# Interface mutations in a nanobody designed against a RelE/StbE toxin

The target is an mRNA interferase toxin of the RelE/StbE family, from a Pseudomonadota type II toxin-antitoxin system: MALRWKDQALSDRERIARYIAGEGSPAAARKLDKEFVDKAHTAAQRPKLYRSGRMRGTREVVVRPNYVMVYRIEDDGGVTVLRVLHATQQWPSVVKE

The starting binder is a 120-residue nanobody (VHH): QLQLQESGPGLVKPSETLSLTCTVSGGSVSSVKYAWSWIRQPPGKGLEWIGHIYQTRFSDYNPSLKNRVTISVDTSKNQFSLKLSSVTAADTAVYYCARGNGLSFRLDSRGQGTLVTVSS

Here is the predicted structure of the unmutated complex.
């Protein structure tokens, strides 16, 4: 089973990890990032497990009620993670206040 | 207490590059807690997000402007800057720099704004 990450999803993971580590909790940042990775592997093993996403053709998995990973199922049955977002972050991107 | 101050020329000729700087005091442009944004309001229109930069080097831009926009940080001066190339009269607006949350990007503070007119 294939698990792939778009560059933006990798950047999302880095941004979130750096934010949490900057609040003084590097261990919490590492633990959360491992949960992203573990949930992504679960999605790759069971691509239809998680709910349909806001964008057509995507699915969403909730991590730690505060985060959402957005992925799509590829024609080969593999999974590509498109984004990793904080729950209050707007998606898709729009002009914010 | 945070202060954001826009600076730069108020008049720019068509086809040239609009260049603005935001000076930040009472906070650090290097802080991972925040993203540093440019927005604008053309006369008689709503606010338009131009883009932001976070963690000193990662940028996202409004897709309608993406080919013409660069946002950068100068950590030694605690400033971040906007360059918008190939301007036309449609780029006439009040330009604001702003601070957003580094995680959600929601804006929490904004400067007073500076009018930039694109005119021959």
């Amino acid at each position: 089973m294939a698990l792939r990450w778009k560059d933006q999803a990798l950047s999302d993971r880095e941004r979130i990890a750096r934010y949490i580590a900057g609040e003084g909790s590097p261990a919490a940042a590492r633990k959360l990032d491992k949960e992203f990775v573990d949930k992504a592997h679960t999605a790759a093993q069971r691509p239809k497990l998680y709910r349909s996403g806001r964008m057509r053709g995507t699915r969403e998995v909730v991590v730690r009620p505060n985060y959402v990973m957005v992925y799509r199922i590829e024609d080969d049955g593999g999974v590509t993670v498109l984004r990793v977002l904080h729950a209050t972050q707007q998606w898709p991107s729009v002009v914010k206040e | 207490q945070l202060q954001l101050q826009e600076s730069g020329p108020g008049l720019v000729k068509p086809s040239e590059t609009l260049s603005l700087t935001c000076t930040v005091s009472g906070g650090s442009v290097s802080s991972v807690k925040y993203a540093w944004s440019w927005i604008r309001q053309p006369p008689g229109k709503g606010l338009e997000w131009i883009g932001h930069i976070y963690q000193t080097r990662f940028s996202d831009y409004n897709p309608s402007l993406k080919n013409r926009v660069t946002i950068s940080v100068d950590t030694s001066k605690n400033q971040f800057s906007l360059k918008l190339s190939s301007v036309t009269a449609a780029d006439t607006a009040v330009y604001y720099c702003a601070r957003g949350n580094g995680l959600s990007f929601r804006l929490d503070s904004r400067g007073q704004g500076t009018l930039v007119t694109v005119s021959s």

The site centres on a target helix bearing R15, I16, R18 and Y19, with target H86 and Q89 nearby. In the binder's CDR3, G102 and L103 make backbone hydrogen bonds to target R15. L103 lies against target I16, Y19 and H86, and F105 against target R15 and Q89. In CDR2, Y54 also leans on target R15. Target R18 meets V32 of CDR1, hydrogen bonds with Q55 and sits near the like-charged R57.

Numbering is sequential along each chain, and residues not marked as the target's belong to the binder. All structures and outcomes are computed rather than measured, with each effect drawn from a comparison of predicted interfaces. Each mutant is compared with its parent sequence, the best design so far, which changes only where stated.

## Q55L, L103F and F105W

In the Q55L/L103F/F105W mutant, the predicted interaction with the target is weakened. Leucine cannot make Q55's hydrogen bond to target R18, and the larger CDR3 side chains may crowd the surface around target H86 and Q89. The mutant has no reliable pose, so both explanations are inferences.

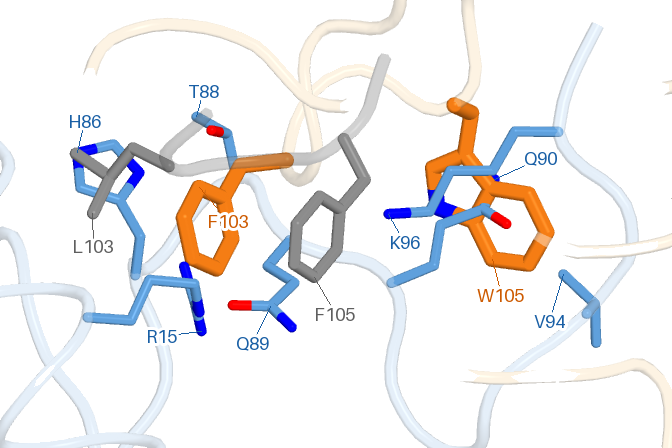
L103F and F105W overlaid on the parent pose near target R15, H86 and Q89, with old side chains gray, new ones orange and target residues blue. In every panel, a dashed line is a polar contact in that particular model; the description keeps to bonds found in a majority of the models.

## Y54F and G102L

When Y54F and G102L are introduced, the modelled complex is weaker. Both original residues engage target R15. Phenylalanine keeps the ring but loses the hydroxyl, while leucine adds bulk where the backbone approaches the target. Crowding is plausible, though no dependable pose confirms it.

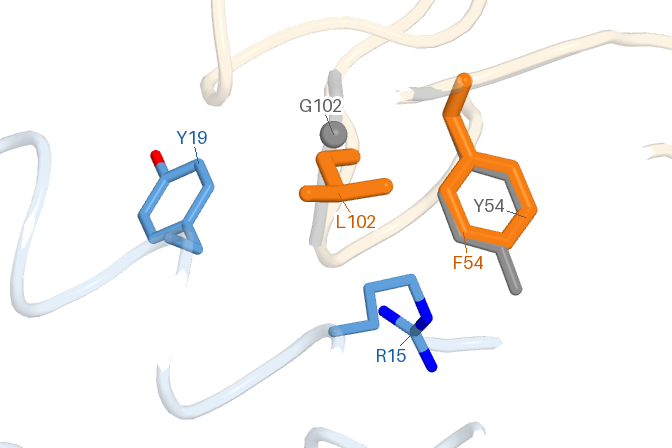
Y54F and G102L overlaid on the parent pose beside target R15 and Y19.

## R57Y and F105E

The R57Y/F105E mutant's predicted affinity for the target decreases. Tyrosine removes a positive charge near target R18, while glutamate replaces the ring resting on target R15 and Q89. Lost packing may outweigh any electrostatic relief, but the mutant's placement is uncertain.

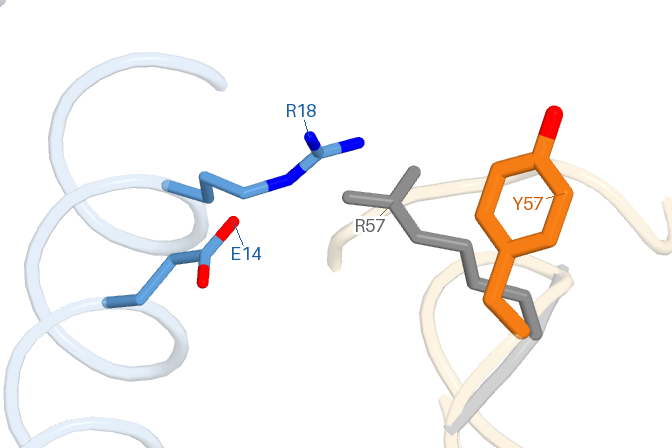
R57Y overlaid on the parent pose beside target E14 and R18.

## Y54V, N101M and G102F

Introduced together, Y54V, N101M and G102F are a predicted setback for binding. Valine removes the ring against target R15, and phenylalanine may obstruct the backbone bond to that arginine. N101 only grazes target Y19 beforehand. No trustworthy pose emerges to separate these effects.

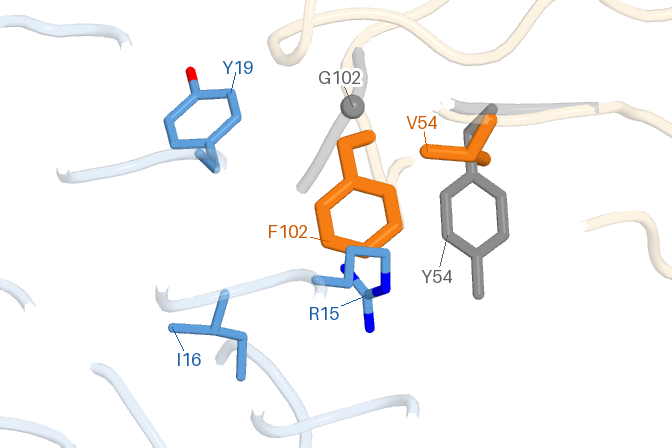
G102F and Y54V overlaid on the parent pose near target R15, I16 and Y19.

## Q55A, L103S and F105D

For Q55A/L103S/F105D, the prediction is that binding is down. Alanine gives up the amide that bonds to target R18, and two hydrophobic CDR3 contacts become small and polar. The pose is unresolved, but serine would probably leave target I16 and Y19 poorly covered.

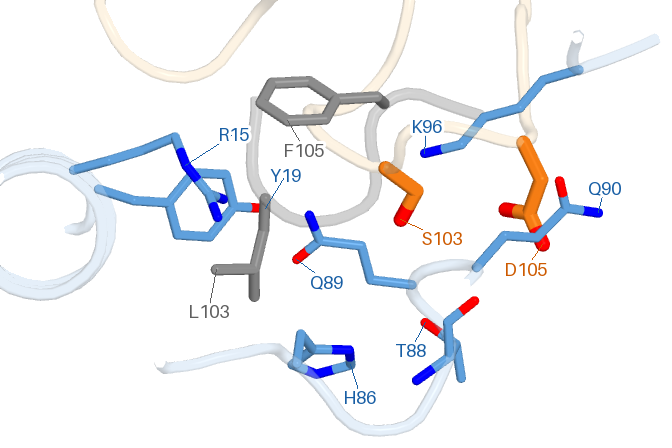
L103S and F105D overlaid on the parent pose near target R15, Y19, H86 and Q89.

## V32L, F105Y and L107A

In this binder, V32L/F105Y/L107A reduces predicted binding. It lengthens the side chain against target R18, adds a hydroxyl beside target R15 and Q89, and trims L107, which has no stable target contact. Without a credible pose, the contacts do not explain the loss.

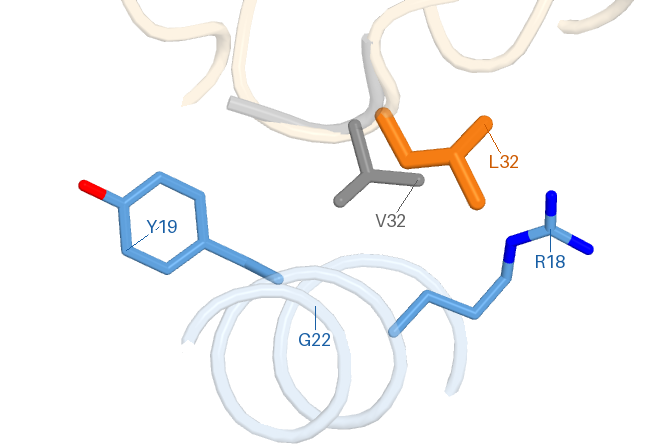
V32L overlaid on the parent pose near target R18, Y19 and G22.

## S104T and F105M

In the S104T/F105M mutant, the predicted interaction is strengthened. Whereas S104 only brushes target T88 and Q89, threonine, with its extra methyl group, rests against target H86. Methionine keeps the contacts with target R15 and Q89, and its flexibility may suit them better than a rigid ring. Elsewhere, Y54 gains a hydrogen bond to target R15, and D60 a salt bridge with target R83. Neither mutation can be credited alone, and both enter the parent sequence.

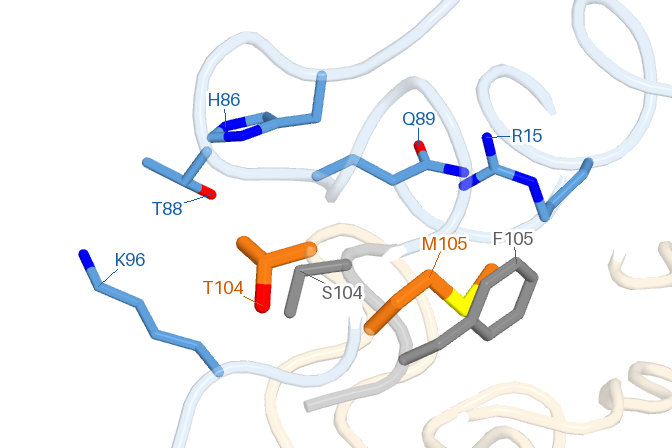
S104T and F105M beside target R15, H86, T88 and Q89.

## K33Y, T56G and M105E

When K33Y, T56G and M105E are introduced, the modelled complex is much weaker, with no settled pose. K33 scarcely reaches target Y19 and E23, and T56 makes no lasting contact. Losing methionine's packing against target R15 and Q89 is therefore a reasonable suspect, although glycine could also loosen CDR2.

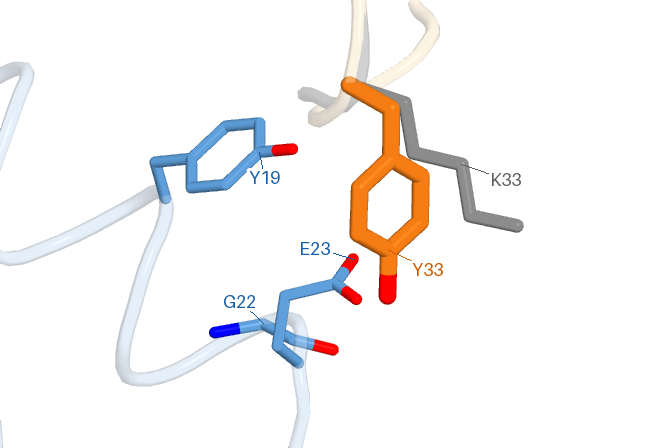
K33Y overlaid on the parent pose near target Y19, G22 and E23.

## K33Y, Q55F and M105E

The K33Y/Q55F/M105E mutant's predicted affinity decreases sharply. In the parent sequence, Q55 touches target R18 and hydrogen bonds to the backbone of target R15, a bond that a phenyl ring cannot supply. Position 105 again becomes acidic. Either could contribute, but the new contacts are undetermined.

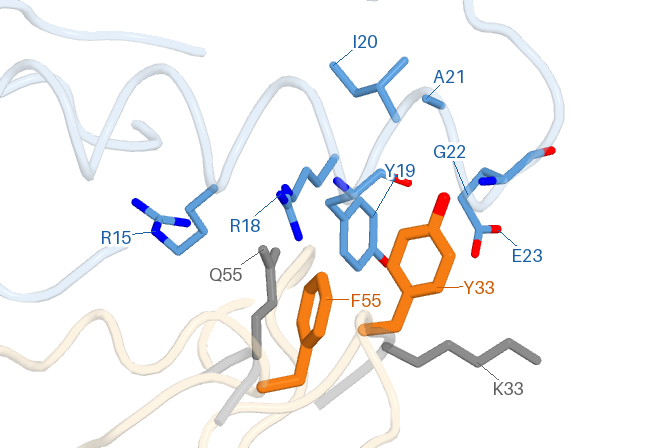
K33Y and Q55F overlaid on the parent pose near target R15, R18, Y19 and E23.

## Y54S and T104V

Introduced into this binder, Y54S and T104V are a large setback for predicted binding. Serine is probably too short to reproduce tyrosine's packing and hydrogen bond with target R15. Valine retains threonine's shape beside target H86 but lacks its hydroxyl. The mutant cannot be placed reliably.

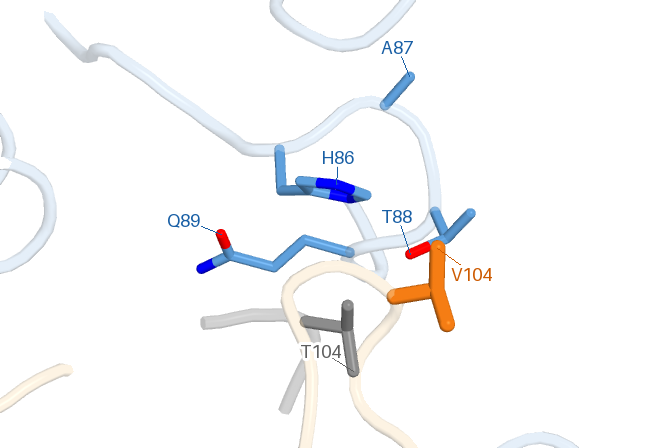
T104V overlaid on the parent pose near target H86, T88 and Q89.

## D60H and L103V

For D60H/L103V, computed binding is far down, and the pose is uncertain. Histidine removes the negative charge paired with target R83. Valine shortens the side chain spanning target I16, Y19 and H86, so two separate anchors may be compromised at once.

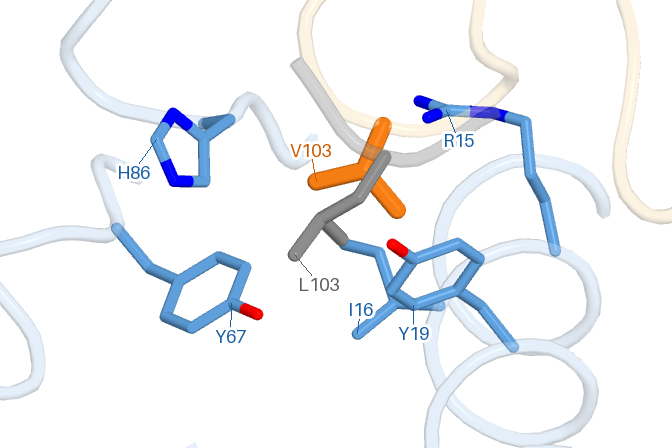
L103V among target R15, I16, Y19, Y67 and H86.

## Q55E and T104L

In this binder, Q55E/T104L greatly reduces predicted binding. Glutamate might attract target R18, but it cannot donate glutamine's hydrogen bond to the backbone of target R15. Leucine may also be too large for threonine's place against target H86. No dependable pose distinguishes these possibilities.

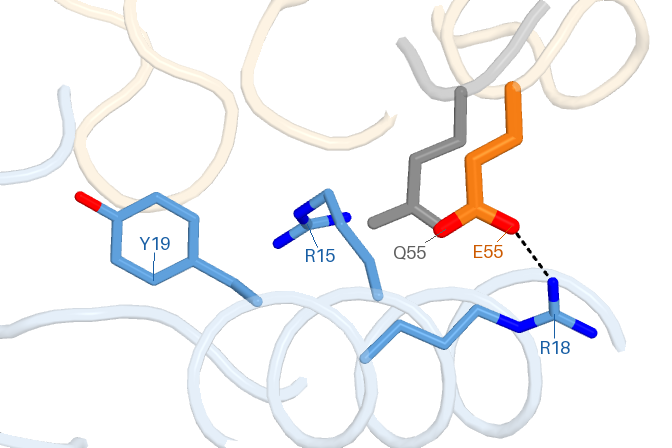
Q55E beside target R15, R18 and Y19.

## Y61S, G102Y and T104H

In the Y61S/G102Y/T104H mutant, the predicted interaction is greatly weakened, and the geometry is unresolved. Y61 has no consistent target contact, whereas G102 and T104 meet target R15 and H86, respectively. Rings at these compact positions could push CDR3 off the surface.

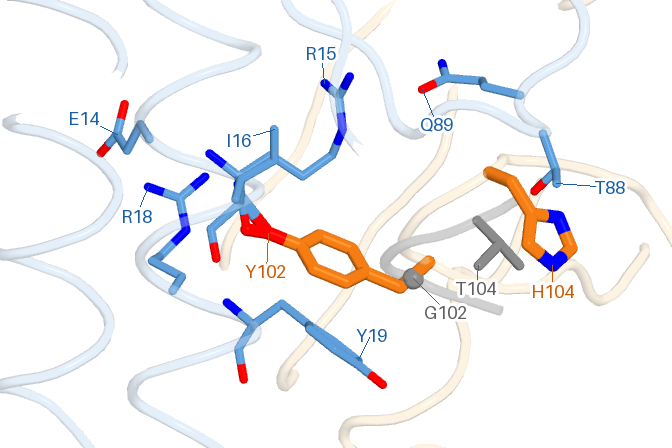
G102Y and T104H near target R15, Y19, T88 and Q89.

## H52N and S59N

When H52N and S59N are introduced, the modelled complex is about as tight as before. Position 52 goes from no steady contact to skimming target W91, while position 59 exchanges a backbone hydrogen bond to target Q8 for a marginal touch. Y54's hydrogen bond to target R15 also disappears, suggesting that neither bond is essential. The mutations are not carried forward.

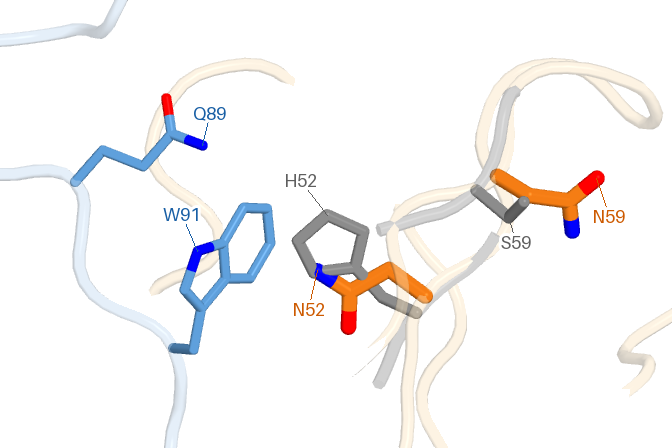
S59N and H52N with target Q89 and W91.

## K33Y, A35E and Q55F

The K33Y/A35E/Q55F mutant's expected affinity decreases steeply. K33Y and Q55F recur, this time with M105 intact, so the peripheral tyrosine or the lost bond to target R15 may be costly. However, A35 has no stable target contact, and a charge there could disturb the nanobody itself. No reliable pose settles the question.

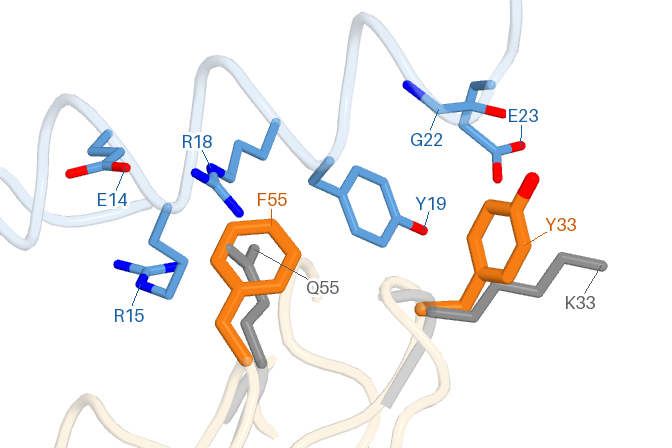
Q55F and K33Y overlaid on the parent pose near target R15, R18, Y19 and E23.

## D60N, L103I and L107I

Introduced together, D60N, L103I and L107I are a major predicted setback, leaving no well-defined pose. All look conservative, yet asparagine cannot form the salt bridge with target R83, and isoleucine's different branching may fit target I16, Y19 and H86 poorly. L107 has no steady contact to lose.

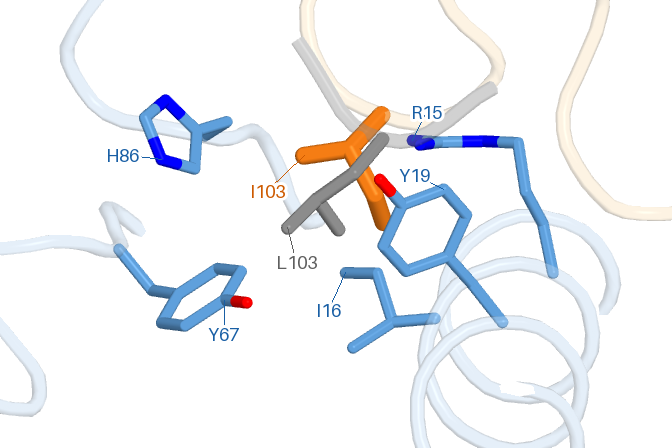
L103I among target R15, I16, Y19, Y67 and H86.

## R57Y, F58M and S59T

For R57Y/F58M/S59T, predicted binding is up substantially. R57 forms a salt bridge with target E14 but lies near the positive target R18. Neutral tyrosine hydrogen bonds to both, plausibly relieving repulsion. F58 lies against target S11 and E14, whereas methionine covers target E14, R15 and R18.

T59 only grazes target Q8, losing the backbone bond, and Y54 loses its hydrogen bond to target R15, while V32 gains contact with target G22. All three mutations enter the parent sequence. R57Y fares worse when paired with F105E, so its companions or background appear to matter.

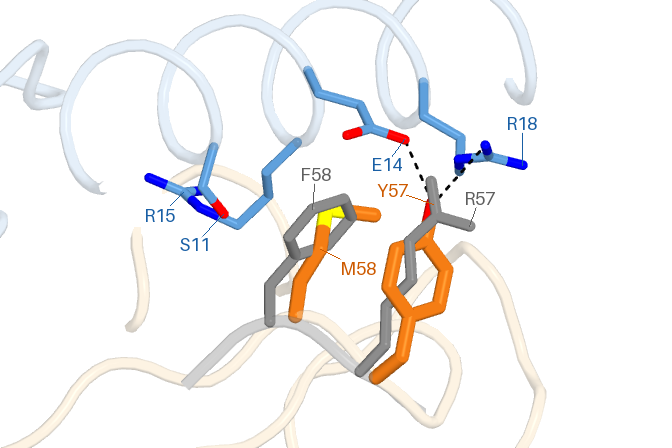
F58M and R57Y beside target S11, E14, R15 and R18.

## N101D and T104D

In this binder, N101D/T104D strongly reduces predicted binding. In the current parent sequence, N101 rests on and hydrogen bonds to target Y19, while T104 meets target H86 and makes a backbone hydrogen bond to target T88. Partly burying two carboxylates here may be costly, although the mutant's pose is undetermined.

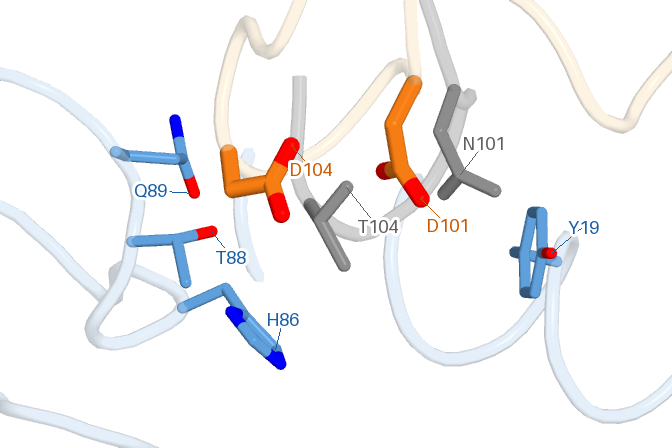
T104D and N101D overlaid on the parent pose near target Y19, H86 and T88.

## D60S and T104R

In the D60S/T104R mutant, the predicted interaction is greatly weakened, and the binder adopts a different pose. D60 touches target Q8 and pairs with target R83, despite the nearby negative target D12, but serine keeps no stable contact. R104 leaves target H86 and T88 and merely brushes target D7. Lost charge pairing, added bulk or both could drive the shift.

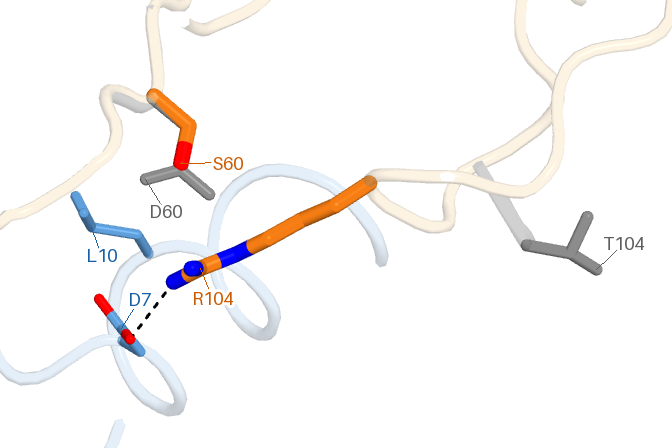
T104R and D60S with target D7 and L10, the parent binder overlaid on the new pose.

## What the target favors

The best design carries R57Y, F58M, S59T, S104T and F105M. Its predicted binding is far better than that of the starting binder, and its modelled interface is moderately confident.

Its sequence is: QLQLQESGPGLVKPSETLSLTCTVSGGSVSSVKYAWSWIRQPPGKGLEWIGHIYQTYMTDYNPSLKNRVTISVDTSKNQFSLKLSSVTAADTAVYYCARGNGLTMRLDSRGQGTLVTVSS

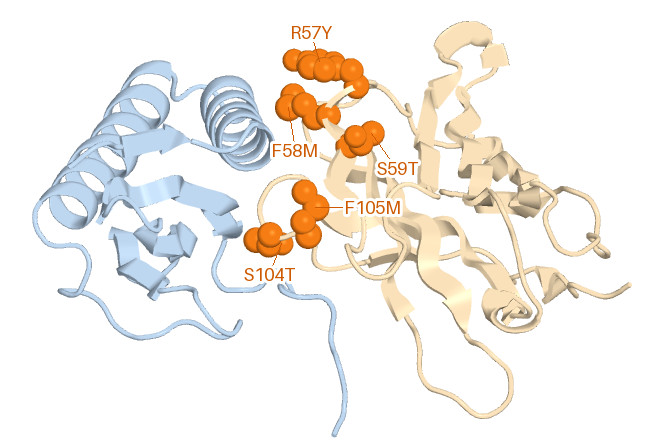
The final complex, with the target pale blue, the binder pale orange and side chains that differ from the start as orange spheres.

The predictions favor a compact, uncharged stretch of CDR3: an amide at 101 for target Y19, glycine at 102 for a close backbone approach to target R15, and leucine at 103 against target I16, Y19, Y67 and H86. Threonine at 104 fits beside target H86 and T88, and methionine at 105 covers target R15 and Q89.

In CDR2, they favor tyrosine at 54 against target R15, glutamine at 55 beside target R18, a neutral hydrogen-bonding tyrosine at 57 for target E14 and R18, a flexible hydrophobic residue at 58 and an acid at 60 for target R83. V32 adds packing on target R18 and G22, and framework W49 on target S93.

The predictions disfavor mutants with bulk at 102 or 104, acids at 101, 104 or 105, tyrosine at 33, or replacements of Y54, Q55, D60 or L103. Because every mutant combines several mutations, these preferences are inferred from combinations and are not established for any single residue.